The binder in this study covers a face of the bacterial ribonuclease P protein component where several strands lie side by side, bordered by helices and loops. In the cell, this protein partners a catalytic RNA that trims precursor tRNAs.

Target sequence: MFPKKYRLTKKEDFDRIYKNSYTYNLNYFRISILKNNLDKNRFCVVVSKKVSPLATDRNRIKRRLRYALFSNQAIFPTNIDLLIMVTNRNILNTKSADLQAEFLFLSKKLKNRS

Starting minibinder, 78 residues: QSRAEKLIVKLFFELFKKGIDIEAMSPKEFVEAVKEFIKNVPGKLTRDEVREIIDVKGEDMSEKEIEEAVDEVLKAQQ

Predicted structure:
């Protein structure tokens, strides 16, 4: 059970969160971003069963993305929460360099918005 | 982007704001979070939509556990 003070109360709270997040559709995944009030960035990776029915495949993709994020965290703005959602099977055929190029492209987009 | 995908995004950011690490949540904790979250979602979710949300933790659950969780969430909608 979650504490009451952090619970979404009504439709207005729901709409406010949706309006304040930014979504970028990249070649291999979608990234949703929300500013946080912390002194750090947080990342979460979700891989859909649509990508692979094998949990081992999905876990490998999560590890590859987390590693790429961690290795490139200095190029991102501070104070962001980042959710990566992978729903396209094309990520199965990528190399680490492909993922690195995506994060570099994203970092340039994020810096230009500030 | 499906309705379920949009809801997953919102759920994750809601939990992030509360300081909750979804990767560390047990499947049971996650199912309870989904049940609470859907109270604020307009309209009813279909079984397929609920399944897609539960599948976020599906690698830690048997097929039977997933079906039971989906039933539990659908019941909590009403």
């Amino acid at each position: 059970m979650f504490p009451k003070k952090y619970r979404l109360t009504k439709k207005e709270d729901f709409d406010r969160i949706y309006k304040n997040s930014y979504t970028y559709n990249l070649n291999y995944f979608r990234i949703s971003i929300l500013k946080n009030n912390l002194d750090k960035n947080r990342f979460c990776v979700v891989v859909s069963k649509k990508v692979s029915p094998l949990a081992t495949d999905r876990n490998r993709i999560k590890r590859r993305l987390r590693y790429a994020l961690f290795s490139n965290q200095a190029i991102f703005p501070t104070n962001i929460d980042l959710l990566i959602m992978v729903t396209n099977r094309n990520i199965l055929n990528t190399k680490s360099a492909d993922l690195q190029a995506e994060f570099l492209f994203l970092s340039k987009k994020l810096k230009n918005r500030s | 982007q499906s309705r379920a995908e949009k809801l997953i995004v919102k759920l994750f950011f809601e939990l992030f704001k509360k300081g909750i690490d979804i990767e560390a949540m047990s499947p049971k904790e996650f199912v309870e979070a989904v049940k609470e979250f859907i109270k604020n979602v307009p309209g009813k979710l279909t079984r397929d939509e609920v399944r897609e949300i539960i599948d976020v933790k599906g690698e830690d659950m048997s097929e039977k556990e997933i079906e039971e969780a989906v039933d539990e969430v659908l019941k909590a909608q009403q």

Every structure and outcome here comes from a computer prediction, and none from a lab measurement. A script picks each edit and applies it to the best design so far, called the parent sequence. The first parent has no reliably predicted position on the target.

## Design 1: F13N

Q: Does the F13N variant hold on to the target more tightly?

A: Seemingly not; its predicted grip loosens. An aromatic ring in the binder's first helix becomes a small polar amide. Neither version docks convincingly, so the loss cannot be traced to a contact.

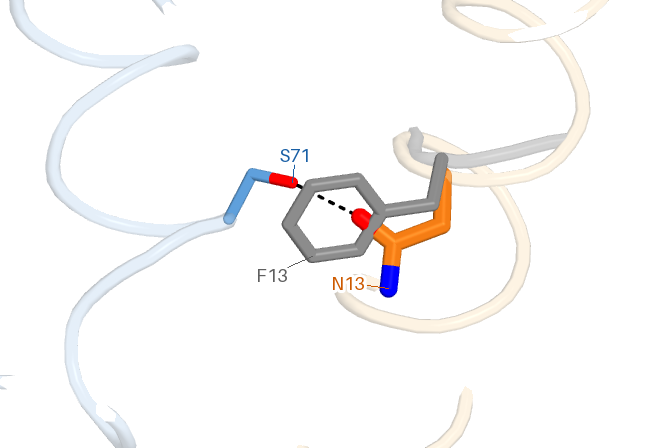
F13N near target Ser71, with the old binder overlaid on the new pose; in close-ups, the old side chain is gray, the new one orange and target residues blue. These views use one predicted model apiece and draw its polar contacts as dashes; the text counts only contacts that most of the models share.

## Design 2: E5N

Q: Is binding preserved, improved, or reduced following E5N?

A: Reduced, in the prediction. The edit shortens a side chain in the first helix and removes its negative charge. The binder's placement stays uncertain, leaving the cause open.

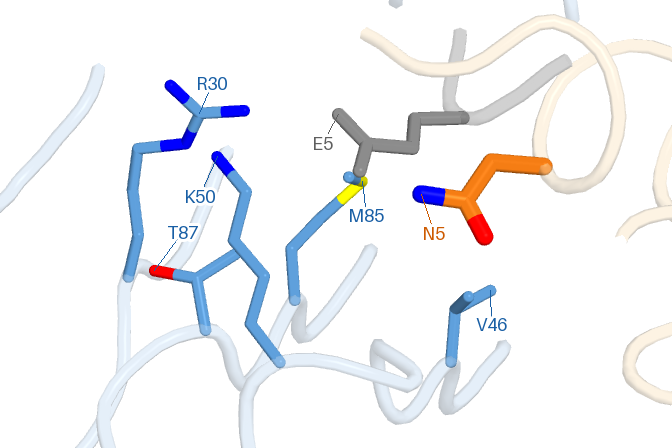
E5N with target Arg30, Val46, Lys50, Met85 and Thr87.

## Design 3: A33M

Q: Would A33M leave the binder binding any differently from the parent sequence?

A: Yes, it is predicted to bind more weakly. Methionine adds a long, flexible, nonpolar side chain to the second helix, but there is still no trustworthy pose in which to judge its fit.

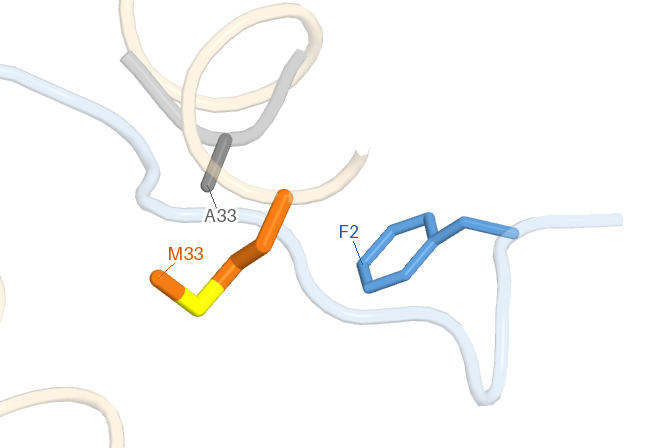
A33M with target Phe2.

## Design 4: E59Q

Q: Does E59Q give the binder a firmer hold?

A: Apparently not; the modelled hold weakens. This loop residue keeps its size and loses its charge. With both poses in doubt, no particular interaction accounts for the result.

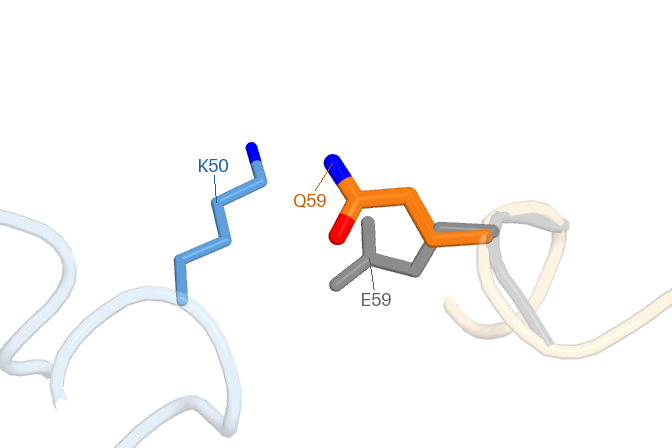
E59Q near target Lys50, with the old binder overlaid on the new pose.

## Design 5: K10I

Q: Does binding stay level, improve, or decline with K10I?

A: It improves, by prediction, and the binder now takes up a credible pose. The new Ile10, in the first helix, nestles against target Phe14 and Tyr18. A branched hydrocarbon suits these aromatic neighbors, and probably costs less to bury than a charged lysine. K10I joins the parent sequence.

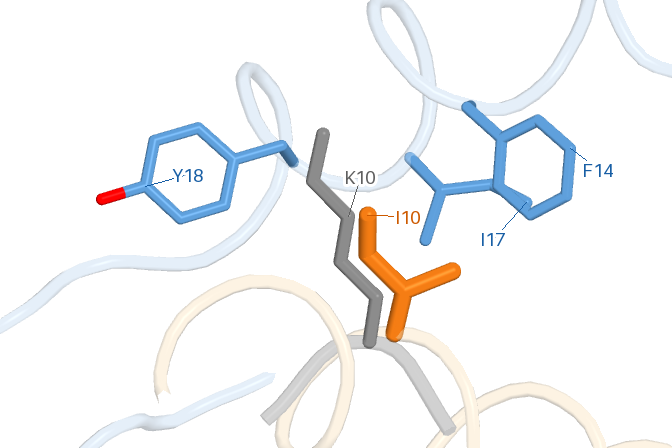
K10I with target Phe14, Ile17 and Tyr18.

## Design 6: E29V

Q: Would E29V change how well the binder binds?

A: Yes, weaker binding is expected. Glutamate and valine both lean on target Tyr6 from the second helix, but in the variant, binder Ala33 loses touch with that ring. Binder Lys17 also comes close to target Arg16, another positive charge. These indirect shifts may explain the loss.

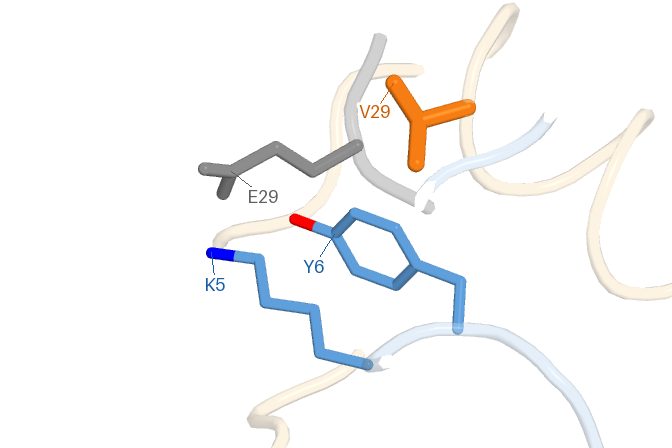
E29V with target Lys5 and Tyr6.

## Design 7: V9Q

Q: Does the V9Q variant grip the target more tightly?

A: Seemingly not; its computed grip slackens. Val9, in the first helix, rests on Ser32 and Leu83 in the target's strands. With glutamine there, the pose becomes uncertain again, which suggests that a longer, polar side chain is a poor match for this spot.

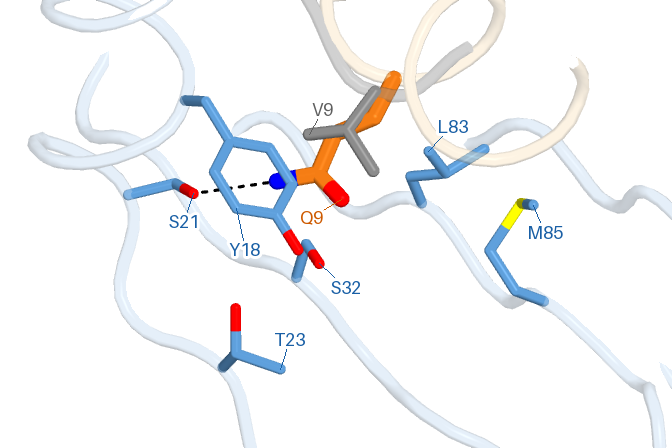
V9Q with target Tyr18, Ser21, Thr23, Ser32, Leu83 and Met85.

## Design 8: E5N

Q: Is binding preserved, improved, or reduced when E5N is made in the parent sequence carrying Ile10?

A: Greatly reduced, the prediction says. This time there is a pose to compare against: binder Glu5 forms salt bridges with target Arg30 and Lys50 while lying against Met85. Neutral asparagine cannot form salt bridges, and the variant no longer docks reliably. Glu5 looks like an anchor.

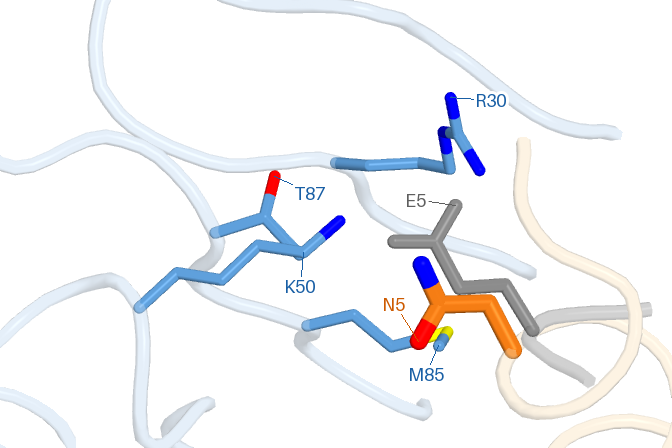
E5N with target Arg30, Lys50, Met85 and Thr87.

## Design 9: E14R

Q: Would the binder bind any differently with E14R?

A: Yes, more weakly, as modelled. Glu14, in the first helix, hydrogen-bonds to target Thr9 and touches Ile17. Arginine keeps Ile17 but trades Thr9 for a hydrogen bond to the Tyr6 backbone and packing on Tyr6 and Leu8, while binder Lys18 moves from Leu8 to Lys5. The new contacts do not compensate, perhaps because positive charge is unwelcome along this basic stretch of the target.

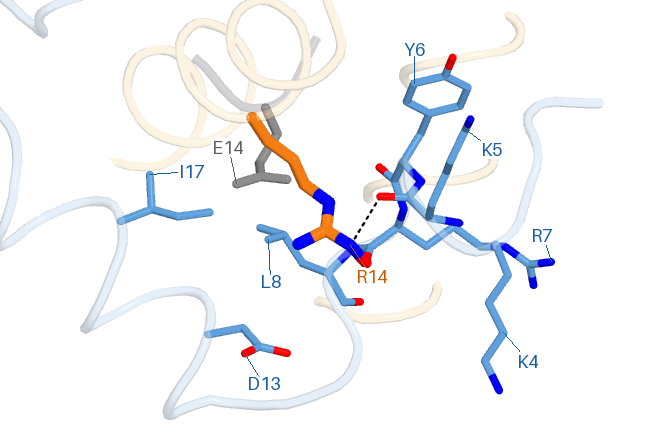
E14R with target Lys4, Lys5, Tyr6, Arg7, Leu8, Asp13 and Ile17.

## Design 10: E5D

Q: Does E5D tighten the binder's hold?

A: It seems not; the predicted hold loosens. Aspartate keeps the salt bridge to target Arg30 but, one carbon shorter, misses Lys50 and Met85. Binder Lys18 and Ala33 also lose packing on target Leu8 and Tyr6. Read alongside E5N, this suggests that position 5 needs both charge and reach.

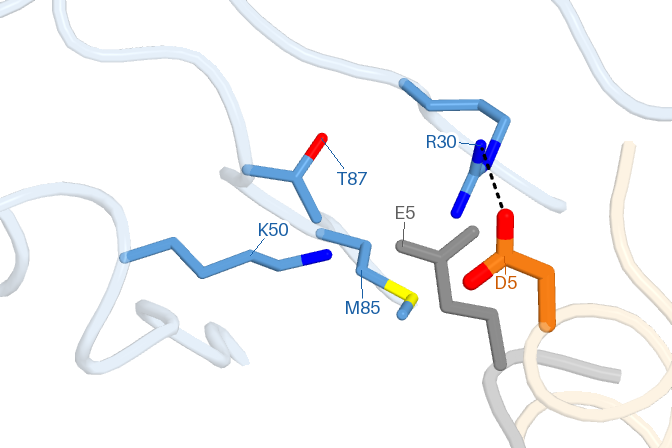
E5D with target Arg30, Lys50, Met85 and Thr87.

## Design 11: V56A

Q: Is binding maintained, strengthened, or weakened by V56A?

A: Greatly strengthened, according to the prediction. Val56, in the third helix, presses on target Val46, whereas alanine only grazes Val46 and Lys62. Binder Val9 and Ile20 also lose contact with target Ser32 and Lys5. The contacts do not explain the gain, though a smaller side chain might let the helix settle more comfortably. V56A is carried forward alongside K10I.

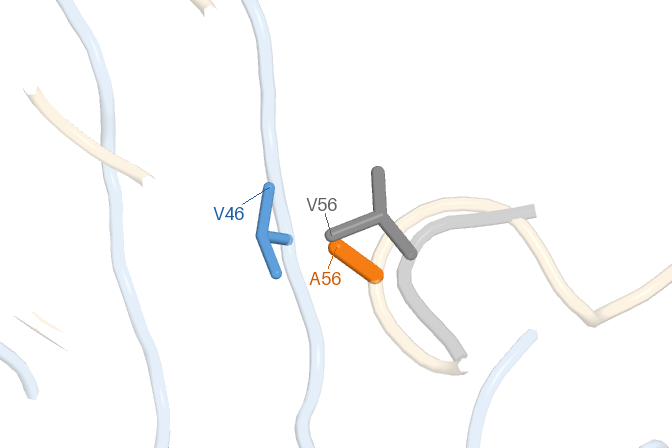
V56A with target Val46.

## Design 12: K17E

Q: Would K17E make any difference to binding?

A: Yes, the variant is predicted to bind more strongly. Binder position 17, in the first helix, touches target Ile17 either way, but glutamate adds a salt bridge to Arg16, which lysine would repel. Along the same helix, Leu7, Val9 and Ile10 gain packing on target Phe14, Ser32 and Ile17, respectively, although Gln1, Glu14 and Lys18 lose hydrogen bonds. Better charge matching is the likely driver, and K17E enters the parent sequence.

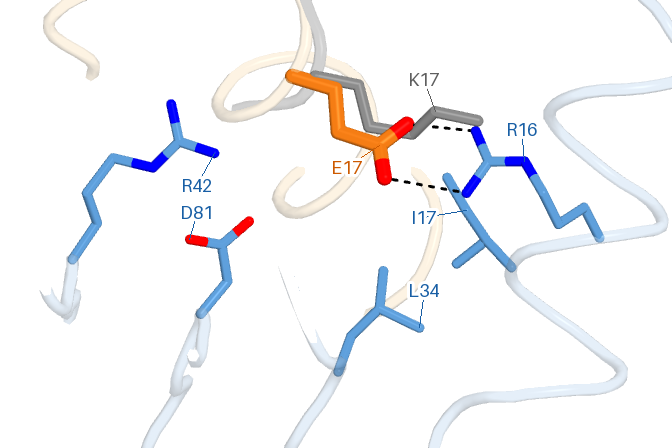
K17E with target Arg16, Ile17, Leu34, Arg42 and Asp81.

## Design 13: D55E

Q: Does the D55E variant cling to the target more tightly?

A: Seemingly not; its modelled grip stays similar. Either acid in the third helix lies against target Lys49 and forms a salt bridge with it, and a new contact between binder Asn40 and target Lys10 brings no clear benefit. A flexible lysine can presumably meet either length. The parent sequence keeps Asp55.

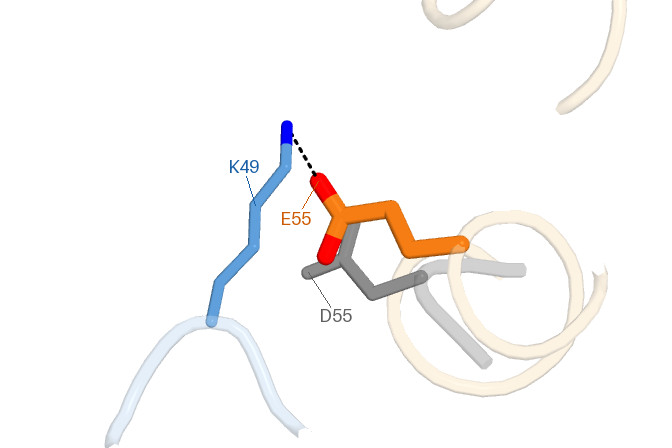
D55E with target Lys49.

## Design 14: F13M

Q: Is binding preserved, improved, or reduced following F13M?

A: Sharply reduced, in the prediction. Binder Phe13 fills a pocket lined by target Ile17, Ser21, Ser32, Ile33, Leu34, Asp81, Leu82 and Leu83. Methionine reaches only Ile17, Ser32 and Leu34, and the packing that Leu7, Val9 and Ile10 gained with K17E disappears. Fresh contacts with target Leu8 and Lys11 do not make up for it. A slender chain seems unable to replace the broad ring.

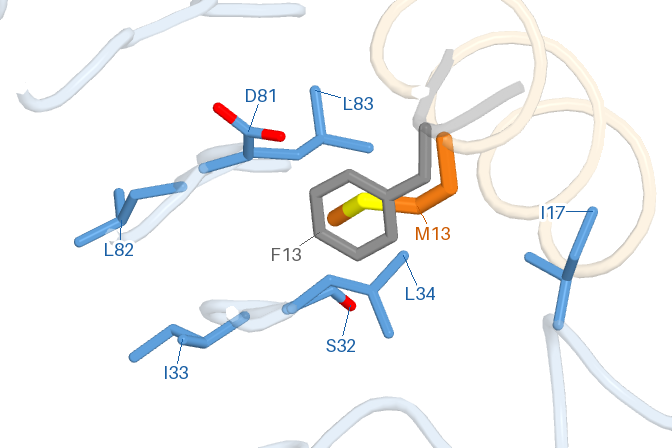
F13M with target Ile17, Ser32, Ile33, Leu34, Asp81, Leu82 and Leu83.

## Design 15: E32H

Q: Would E32H leave binding any different from that of the parent sequence?

A: Yes, computed binding is weaker. Both side chains touch target Phe2 from the second helix. Farther along that helix, Glu36 loses its packing on target Tyr6, and Asn40 its hydrogen bond to the Lys11 backbone. Those losses may outweigh the new backbone hydrogen bonds from binder Gly58 and Met61 to target Arg58 and Lys49.

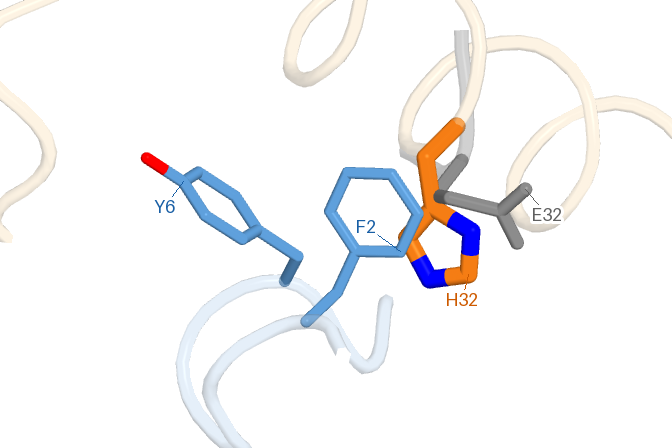
E32H with target Phe2 and Tyr6.

## Design 16: E23K

Q: Does E23K make for a tighter grip?

A: Apparently not; the predicted grip is about the same. Binder Glu23 forms a salt bridge with target Arg66, and lysine replaces it with a close pairing of like charges. The contacts alone would suggest a penalty, but a loop residue may have room to adjust. The parent sequence is unchanged.

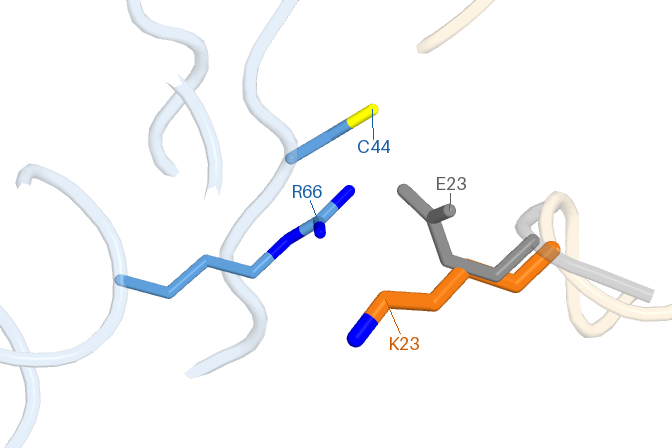
E23K with target Cys44 and Arg66.

## Design 17: F13L

Q: Does binding hold steady, rise, or fall with F13L?

A: It is predicted to fall steeply. Of the pocket that binder Phe13 occupies, leucine touches only target Ile17 and Leu34. Binder Ile10 and Glu17 lose contact with target Ile17, and Phe16 with Phe43, despite gains around target Arg7, Leu8 and Cys44. As with methionine, being hydrophobic appears insufficient: the ring's size and flat shape probably matter.

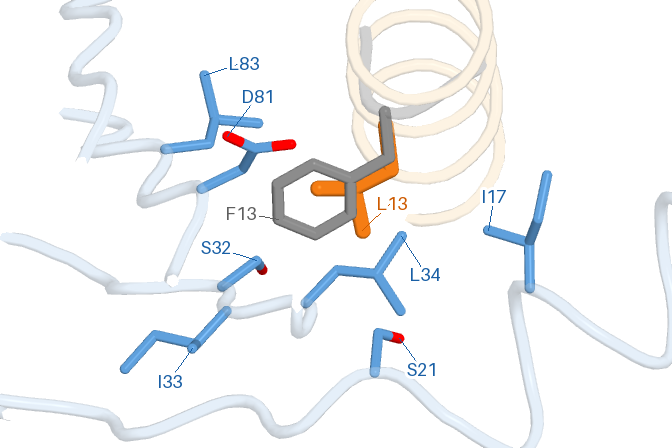
F13L with target Ile17, Ser21, Ser32, Ile33, Leu34, Asp81 and Leu83.

## Design 18: L7K

Q: Would the L7K variant bind any differently?

A: Yes, it is expected to bind more weakly. Leu7, in the first helix, lies against target Phe14, while lysine finds no lasting partner. Binder Glu14 gains hydrogen bonds to target Thr9, but Phe13, Glu17 and Ile20 each give up some packing. As at position 10, a nonpolar side chain seems to suit Phe14 better than lysine does.

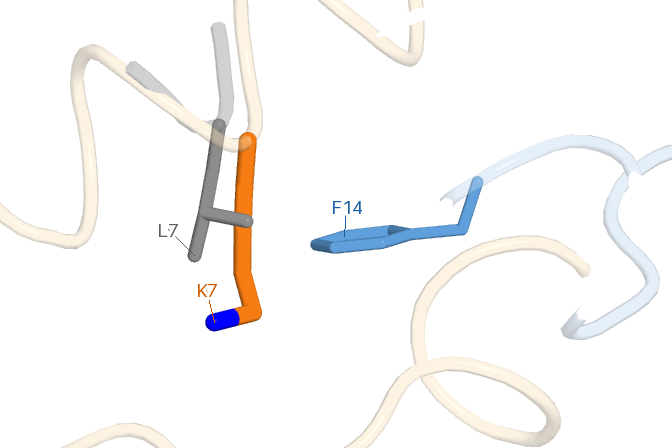
L7K with target Phe14.

## Design 19: Q1N

Q: Does Q1N help the binder hold on more tightly?

A: Seemingly not; the modelled hold loosens. At the binder's N-terminus, asparagine keeps glutamine's contact with target Arg30 and adds a hydrogen bond to it. Elsewhere, binder Ile20 slips off target Lys5, and Asn40 loses its hydrogen bond to the Lys11 backbone. Those losses may outweigh a bond at a mobile chain end, though the link to the edit is unclear.

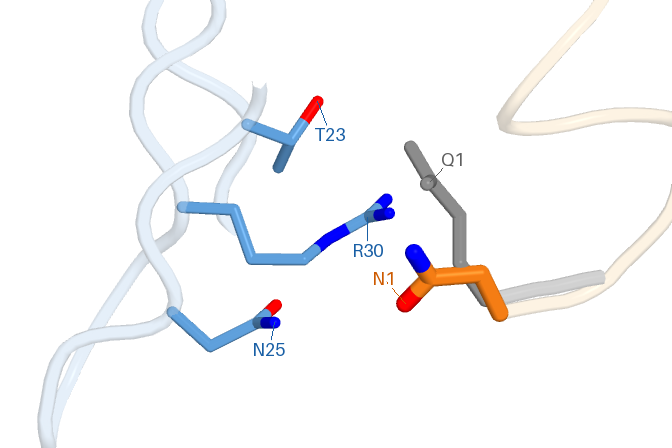
Q1N with target Thr23, Asn25 and Arg30.

## What this target wants

The best design overall is Design 12, which combines K10I, V56A and K17E. It docks in a well-defined pose and is predicted to bind far better than the starting sequence.

Final sequence: QSRAEKLIVILFFELFEKGIDIEAMSPKEFVEAVKEFIKNVPGKLTRDEVREIIDAKGEDMSEKEIEEAVDEVLKAQQ

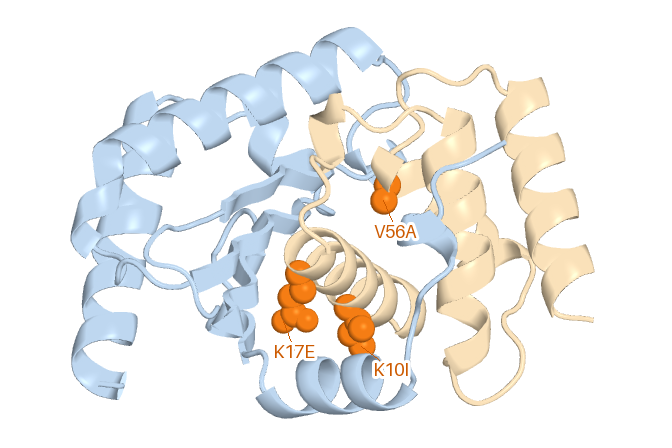
The whole final complex, with the target in pale blue, the binder in pale orange and side chains that differ from the start as orange spheres.

The predictions favor a first helix that lays nonpolar side chains across the target. Binder Phe13 is central, filling the pocket between target Ile17, Leu34 and Leu83, where methionine and leucine both fall far short. Leu7 and Ile10 cover target Phe14, with Ile10 also reaching Ile17 and Tyr18, and compact Val9 sits on Ser32. Binder Phe12 and Phe16 extend the packing toward target Cys44, though neither is tested by an edit.

Around this core, the predictions favor well-placed acids. Binder Glu5 pairs with target Arg30 and is long enough to rest on Met85, while Glu17 pairs with Arg16. Salt bridges differ in importance: position 55 accepts either acid, and position 23 even tolerates a charge reversal. In the third helix, alanine at 56 is strongly preferred to valine, for reasons the contacts leave open.

The predictions argue against shrinking Phe13, shortening or neutralizing Glu5, putting glutamine at 9, or placing the basic residues tried at 7, 10, 14 and 17. They also favor keeping Gln1, Glu29 and Glu32, whose replacements preserve the local contact but disturb others across the interface.